# Side-chain swaps in a nanobody against an Acinetobacter crAss001_48 related protein

The target was the crAss001_48 related protein from Acinetobacter.

Target sequence: MPNLSDKYIHKTDGTVIRAIQFSQENFINDHKLLRLLQQSRQFEINRYDFGMLENQFSLHLSAKTGELKQVKDNDWILLDNFGVFHVIDSSTFNETYQKAAEGWLVRVKVEQVELNRKLEALSPVVSQTVKPAAMSEKQWELLNRQWFHMTQYNQILIERIAEAEQQ

Starting nanobody, numbered sequentially: EVQLVESGGGTVQPGGSLRLSCEVSGTGLIIYSTGWDRQAPGKQRELVATITNRGKTNYADSVKGRFAISRDKDKNTVYLEMNNLKPEDTAVYYCDVFGSRRDSTRVTYSWGQGTQVTVSS

Computed backbone of the complex, before any changes:
């Protein structure tokens, strides 16, 4: 049974979040989830079992604006690293996130994404045919060497991730 | 307002048994599920067992086969039978409830003050 201790990694930016798929049927027995949602002060739970159908509840996420967004059956509840909750539908979740298979693989994926961002930031500088005027010749040479080694390291990380995911 | 009073805690040797009780009261109270959490010193609070108003139970893996949750609908009381107790079961045990008042659509999760269980050699 999934709970918010399960970690997922954003497929493109490597962000690790905690998430759970909401089950209308099962959530009243998930007291860990209920406690977390109430203590967060970001959710509202209401009943509508005044008729003959017992245990019928609606769960809403409160936006900062005071607007309420209903959490529907099979939607995903996400908890970011700042303690803020988000809700997205199942198709969006599956397109965006994948389950962290192991702690080490999550760390490798995060490292690869962060390294790639650094490479993207350096690319405009190192791809120039003329050294920036504010940079010494020695610093320019070192930056190009750094770029080369970072590129090789990034490729190894990509290969490690691909090898782990073949299984 | 919902009030929960836990009892039955104490000190016991490893392998021993305890029965925790929780009386749940409140004006116009509708109870959907009840249960027990526990928190050991320096540890995070963890779920132990729950039972819904239809009798569906849920147990933490660490207590399956050793603990049994039950309820008495007539007394609004929930019980936790704890058998084959181990030192790692030492914690404050909290009774909790997911419920509402009849005059409100709002549903809330509430818990009691807790009762200490100590398993020591």
């Amino acid at each position: 049974m999934p709970n918010l201790s399960d970690k997922y990694i954003h497929k493109t930016d490597g962000t690790v979040i905690r998430a759970i798929q909401f089950s209308q049927e099962n959530f009243i027995n998930d007291h860990k989830l209920l406690r977390l949602l109430q203590q967060s002060r970001q959710f509202e739970i209401n009943r509508y079992d005044f008729g003959m159908l017992e245990n019928q509840f609606s769960l809403h996420l409160s936006a900062k604006t005071g607007e309420l967004k209903q959490v529907k059956d099979n939607d995903w509840i996400l908890l970011d690293n700042f303690g803020v909750f988000h809700v997205i539908d199942s198709s969006t979740f599956n397109e965006t996130y994948q389950k962290a298979a192991e702690g080490w693989l999550v760390r490798v994926k995060v490292e690869q994404v962060e390294l790639n961002r650094k490479l993207e930031a350096l690319s405009p500088v190192v791809s120039q045919t003329v050294k920036p005027a504010a940079m010494s010749e020695k610093q320019w040479e070192l930056l190009n060497r750094q770029w080369f080694h970072m590129t090789q390291y990034n490729q190894i990380l990509i290969e490690r991730i691909a090898e782990a995911e073949q299984q | 307002e919902v009030q929960l009073v836990e009892s039955g805690g104490g000190t016991v040797q490893p392998g021993g048994s305890l029965r925790l009780s929780c009386e749940v009261s409140g004006t116009g109270l509708i109870i959907y599920s009840t249960g027990w959490d526990r928190q050991a010193p320096g540890k995070q609070r963890e779920l132990v067992a729950t039972i819904t108003n239809r009798g569906k139970t849920n147990y933490a893996d660490s207590v399956k086969g050793r603990f049994a949750i039950s309820r008495d609908k007539d007394k609004n009381t929930v019980y936790l039978e704890m058998n084959n107790l181990k030192p790692e079961d030492t914690a404050v045990y909290y009774c909790d409830v997911f419920g509402s008042r009849r005059d409100s659509t709002r549903v809330t999760y509430s818990w009691g003050q807790g009762t200490q269980v100590t398993v020591s050699s």

All structures and binding changes here were predicted by a computational model, not measured.

## Round 1: tyrosine 109 to leucine

Were the binder to take this swap, the predicted result would be a large loss of binding. In CDR3, Tyr109 had lain against the target's helical His31, Leu34 and Arg35, its backbone hydrogen-bonding to Gln38. The variant gave no reliable pose to explain the loss, and the starting design remained the running best.

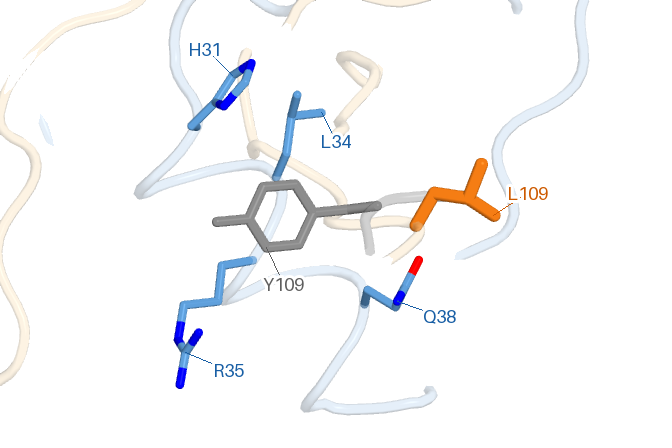
Tyrosine 109 to leucine beside target His31, Leu34, Arg35 and Gln38, with the old side chain gray, the new orange and target residues blue. Each close-up shows one of several predicted models, with close polar atoms joined by dashes; the text goes by what most predictions agree on, which may be fewer bonds.

## Round 2: tyrosine 32 to asparagine

This swap is worth a look because it severely impaired predicted binding. Tyr32, in CDR1, had rested on target Arg47, Asn55 and Phe57. Small, polar asparagine probably could not replace that broad ring, though the variant could not be placed confidently. It was dropped.

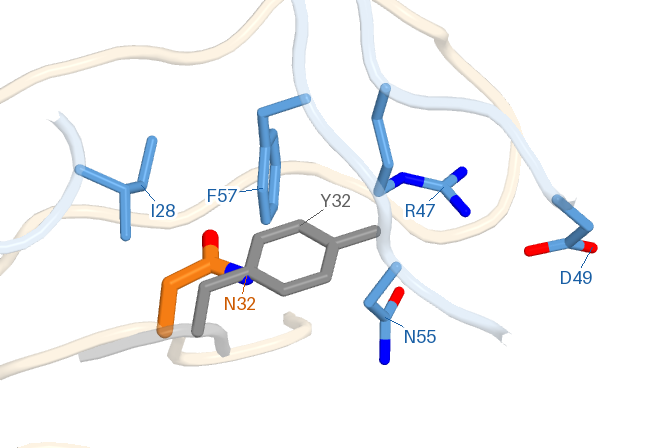
Tyrosine 32 to asparagine near target Arg47, Asn55 and Phe57.

## Round 3: phenylalanine 98 to leucine

In simulations, this variant was predicted to bind more favorably, and it became the running best. In CDR3, Phe98 had touched target Ile28, Leu34, Ile45 and Phe57; leucine reached only Ile28. The binder's framework Asp37 and Gln44 gained hydrogen bonds to target His31 and Lys32, while binder Ser33 and Thr50 lost theirs. Perhaps the smaller side chain let the binder settle differently.

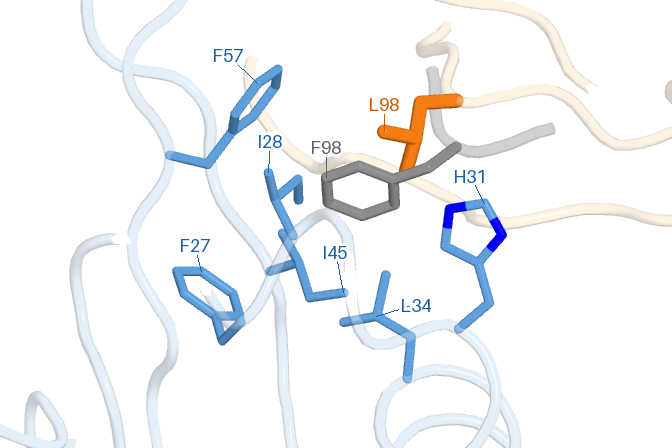
Phenylalanine 98 to leucine among target Ile28, Leu34, Ile45 and Phe57.

## Round 4: asparagine 53 to glutamine, leucine 98 to phenylalanine

Introducing this pair sharply lowered predicted affinity, and neither was kept. Phe98 recovered its hydrophobic contacts, but the longer Gln53, in CDR2, lost asparagine's hydrogen bond to target Asn55. The new framework bonds also disappeared. Either swap could have been responsible.

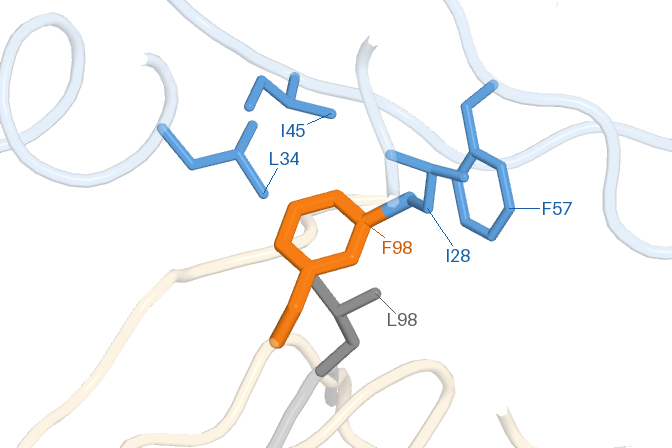
Leucine 98 to phenylalanine among target Ile28, Leu34, Ile45 and Phe57.

## Round 5: arginine 54 to tyrosine

Per the model, binding moved downward, so arginine stayed. This CDR2 residue had only grazed target Leu53, and tyrosine found no lasting partner. The contacts did not explain the loss.

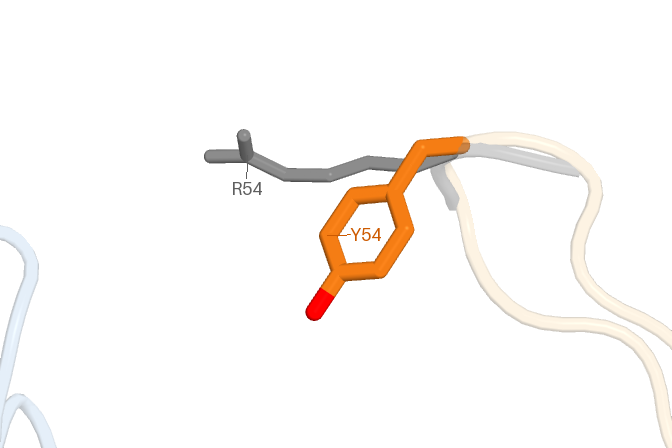
Arginine 54 to tyrosine, with no target residue close enough to draw.

## Round 6: asparagine 58 to arginine, tyrosine 109 to aspartate

With both swaps, the binder was predicted to suffer a large loss of binding, and both were discarded. Asn58, in CDR2, had only brushed target Asn29, whereas Tyr109 had covered the target helix and hydrogen-bonded to His31. Short, charged aspartate may have covered that surface poorly, but no trustworthy pose emerged.

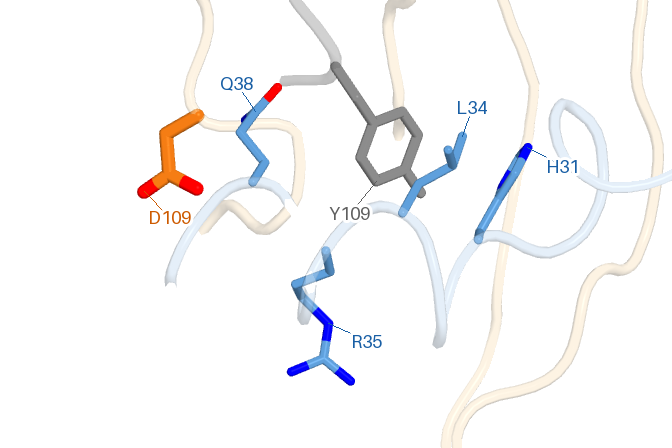
Tyrosine 109 to aspartate beside target His31, Leu34, Arg35 and Gln38.

## Round 7: tyrosine 109 to leucine

Repeated with Leu98 present, this swap left predicted binding about level and was not adopted. Leucine lost the hydrogen bond to target His31 but kept the helix packing and the backbone bond to Gln38. Given round 1, the need for the ring apparently depended on position 98.

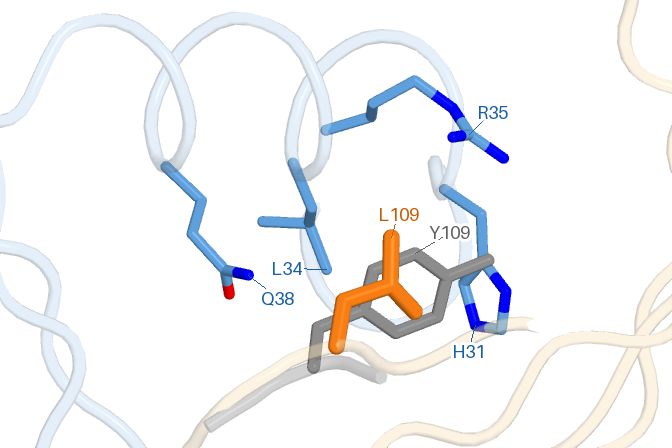
Tyrosine 109 to leucine against target His31, Leu34, Arg35 and Gln38.

## Round 8: tyrosine 32 to tryptophan, tyrosine 109 to glutamate

In simulations, this variant was predicted to bind less favorably than the running best, and it was set aside. The binder shifted, with bulky Trp32 reaching target Ile28 and Leu34 while retaining Arg47 and Phe57. Glu109 left target His31 and Leu34, touching Arg35 and hydrogen-bonding to Gln39. Either change might have displaced the binder.

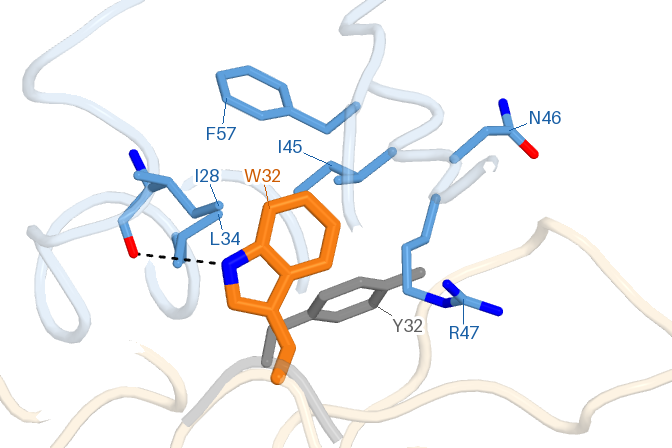
Tyrosine 32 to tryptophan near target Ile28, Leu34, Arg47 and Phe57.

## Round 9: threonine 50 to lysine, asparagine 53 to tyrosine

Introducing these CDR2 swaps greatly lowered predicted affinity, so neither survived. Thr50 had only skimmed target His31; lysine packed against it and bonded to the Asn29 backbone. Tyr53, however, lost the hydrogen bond to target Asn55. That loss echoed round 4, though neither round isolated it.

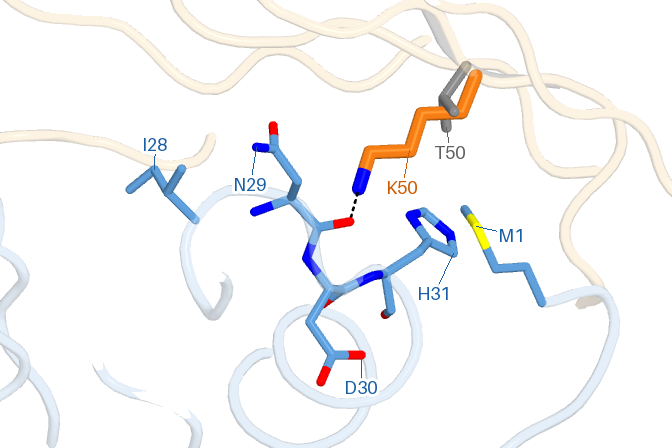
Threonine 50 to lysine near target Ile28, Asn29 and His31.

## Round 10: arginine 106 to lysine, threonine 108 to aspartate

Per the model, binding moved upward, and both CDR3 swaps joined the running best. Lys106 still lay against target Glu44 but lacked arginine's salt bridge, while position 108 remained barely in reach of Gln38. The gain may have been indirect: binder Ser33 regained hydrogen bonds to target His31 and the Ile28 backbone, and binder Tyr32 reached Leu59.

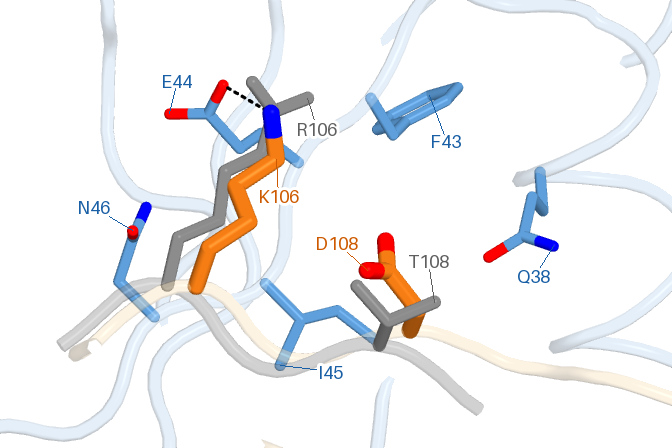
Arginine 106 to lysine and threonine 108 to aspartate near target Gln38 and Glu44.

## Round 11: serine 33 to alanine, tyrosine 109 to phenylalanine

Were the binder to take both, a loss of binding would be expected, and they were not kept. Without its hydroxyl, CDR1 position 33 lost both bonds to target Ile28 and His31. Phe109 preserved the helix packing but not the backbone bond to Gln38. Either loss could have mattered.

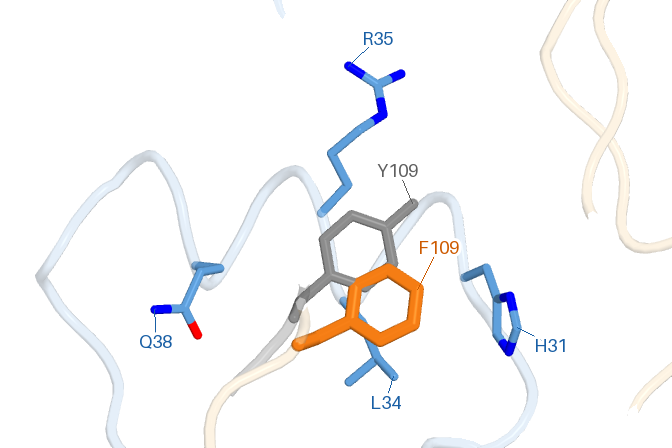
Tyrosine 109 to phenylalanine against target His31, Leu34, Arg35 and Gln38.

## Round 12: arginine 102 to histidine, lysine 106 to tyrosine

This CDR3 pair merits a look because it strongly impaired predicted binding, ruling it out. His102 kept the backbone bond to target Arg47 and Tyr106 still touched Glu44, so local contacts explained little. Removing two positive charges near that acidic residue may have hurt, and binder Ser33 also released target Ile28.

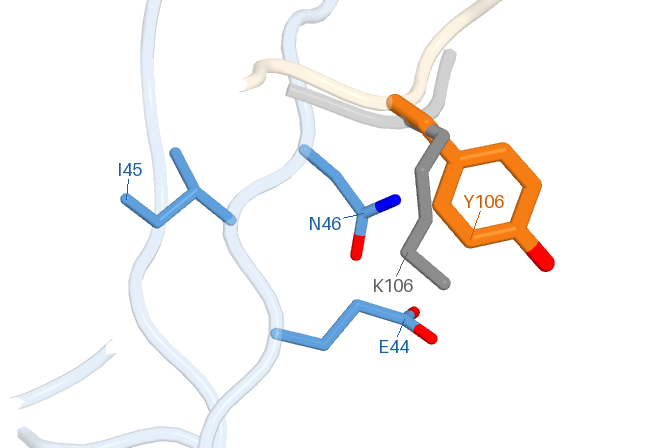
Lysine 106 to tyrosine beside target Glu44, Ile45 and Asn46.

## Round 13: asparagine 58 to glutamine, valine 107 to methionine

In simulations, this variant was predicted to bind far less favorably, and it was abandoned. Position 58 was marginal before and after. Val107, in CDR3, had paired backbone to backbone with target Ile45; in a shifted pose, Met107 bonded to Ile28 instead. Branched valine favors extended strands, which may explain why the pairing slipped.

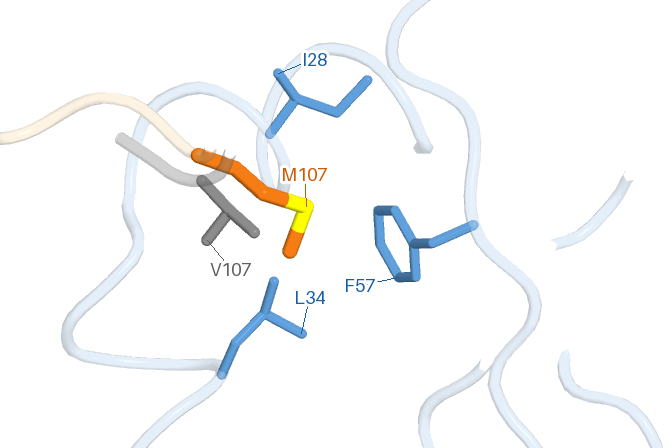
Valine 107 to methionine near target Ile28, Leu34 and Phe57.

## Round 14: serine 33 to asparagine, arginine 101 to isoleucine

Introducing these swaps lowered predicted affinity, leaving the running best unchanged. The binder shifted, and Asn33 made neither of serine's bonds to target Ile28 and His31, suggesting that polarity alone was insufficient. In CDR3, Ile101 lost arginine's faint contact with target Arg47.

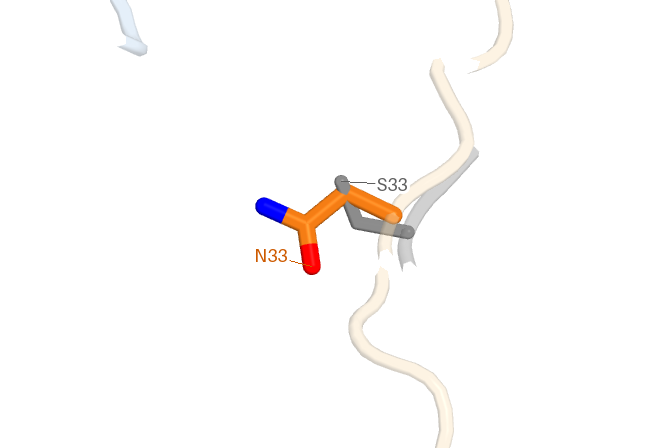
Serine 33 to asparagine, with no target residue close enough to draw.

## Round 15: tyrosine 32 to phenylalanine, leucine 98 to phenylalanine

Per the model, binding fell steeply, and neither swap was retained. Phe32 still packed on target Arg47 and Phe57 but lacked the hydroxyl to hydrogen-bond with Arg47. Phe98 added target Ile45 to its contacts, yet binder Ser33 lost its bond to Ile28. Again, extra packing at 98 brought no overall benefit.

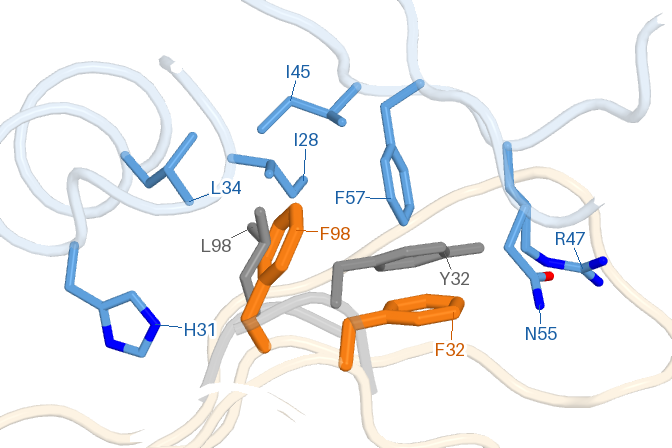
Tyrosine 32 and leucine 98, each to phenylalanine, near target Ile28, Leu34, Arg47 and Phe57.

## Round 16: threonine 105 to glutamine, tyrosine 109 to leucine

With these CDR3 swaps, the predicted result was an improvement in binding, making a new running best. Gln105 kept the backbone pairing with target Arg47, and Leu109 kept the helix packing and the bond to Gln38. Unchanged contacts left the gain unexplained, and neither swap could take sole credit.

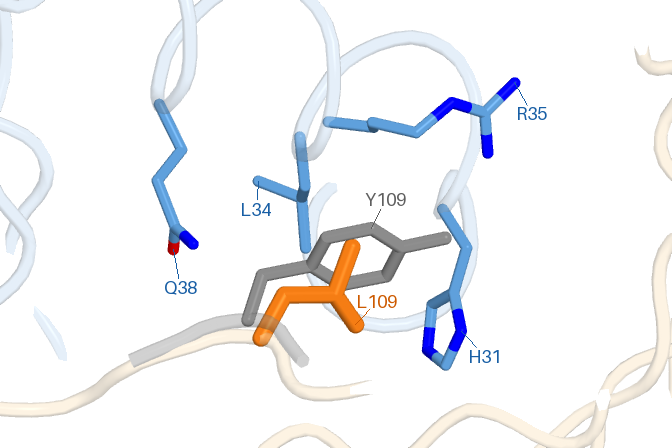
Tyrosine 109 to leucine against target His31, Leu34, Arg35 and Gln38.

## Round 17: threonine 34 to valine, threonine 50 to isoleucine

This pair deserves a look because it impaired predicted binding, and it was not carried forward. CDR1 position 34 hardly reached target His31 either way. Thr50 had hydrogen-bonded to both the backbone and side chain of target Asn29; isoleucine could only pack there, plausibly costing a polar anchor.

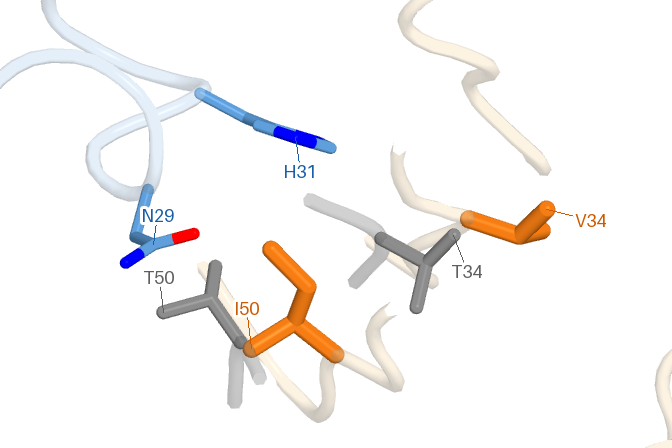
Threonine 34 to valine and threonine 50 to isoleucine near target Asn29 and His31.

## What this target wants from a binder

The best design came from round 16, carrying Leu98, Gln105, Lys106, Asp108 and Leu109. Its interface was confidently modelled, and its predicted binding far exceeded the starting design's.

Final sequence: EVQLVESGGGTVQPGGSLRLSCEVSGTGLIIYSTGWDRQAPGKQRELVATITNRGKTNYADSVKGRFAISRDKDKNTVYLEMNNLKPEDTAVYYCDVLGSRRDSQKVDLSWGQGTQVTVSS

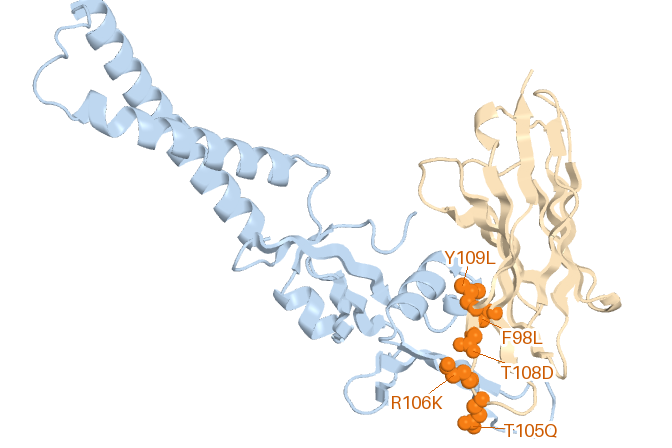
The final complex, with the target pale blue, the binder pale orange and changed side chains as orange spheres.

Along the target helix, the predictions favored small hydroxyl side chains at binder positions 33 and 50, bonding to target Ile28, Asn29 and His31, with binder Asp96 also holding His31. They favored leucine over phenylalanine at 98, against target Ile28 and Leu34. Position 109 suited an uncharged side chain covering target His31, Leu34 and Arg35, with leucine working only in designs carrying Leu98.

Along the target strand, they favored backbone pairing from binder Gln105 and Val107 to Arg47 and Ile45. Binder Tyr32 supplied a ring for target Phe57 and Leu59 and a hydrogen bond to Arg47.

The predictions argued against replacing Tyr32, Ser33, Thr50, Asn53 or Val107, placing an acid at 109, or removing the positive charges at 102 and 106 together. Most of those cautions came from paired swaps, so the blame on any one residue remained tentative.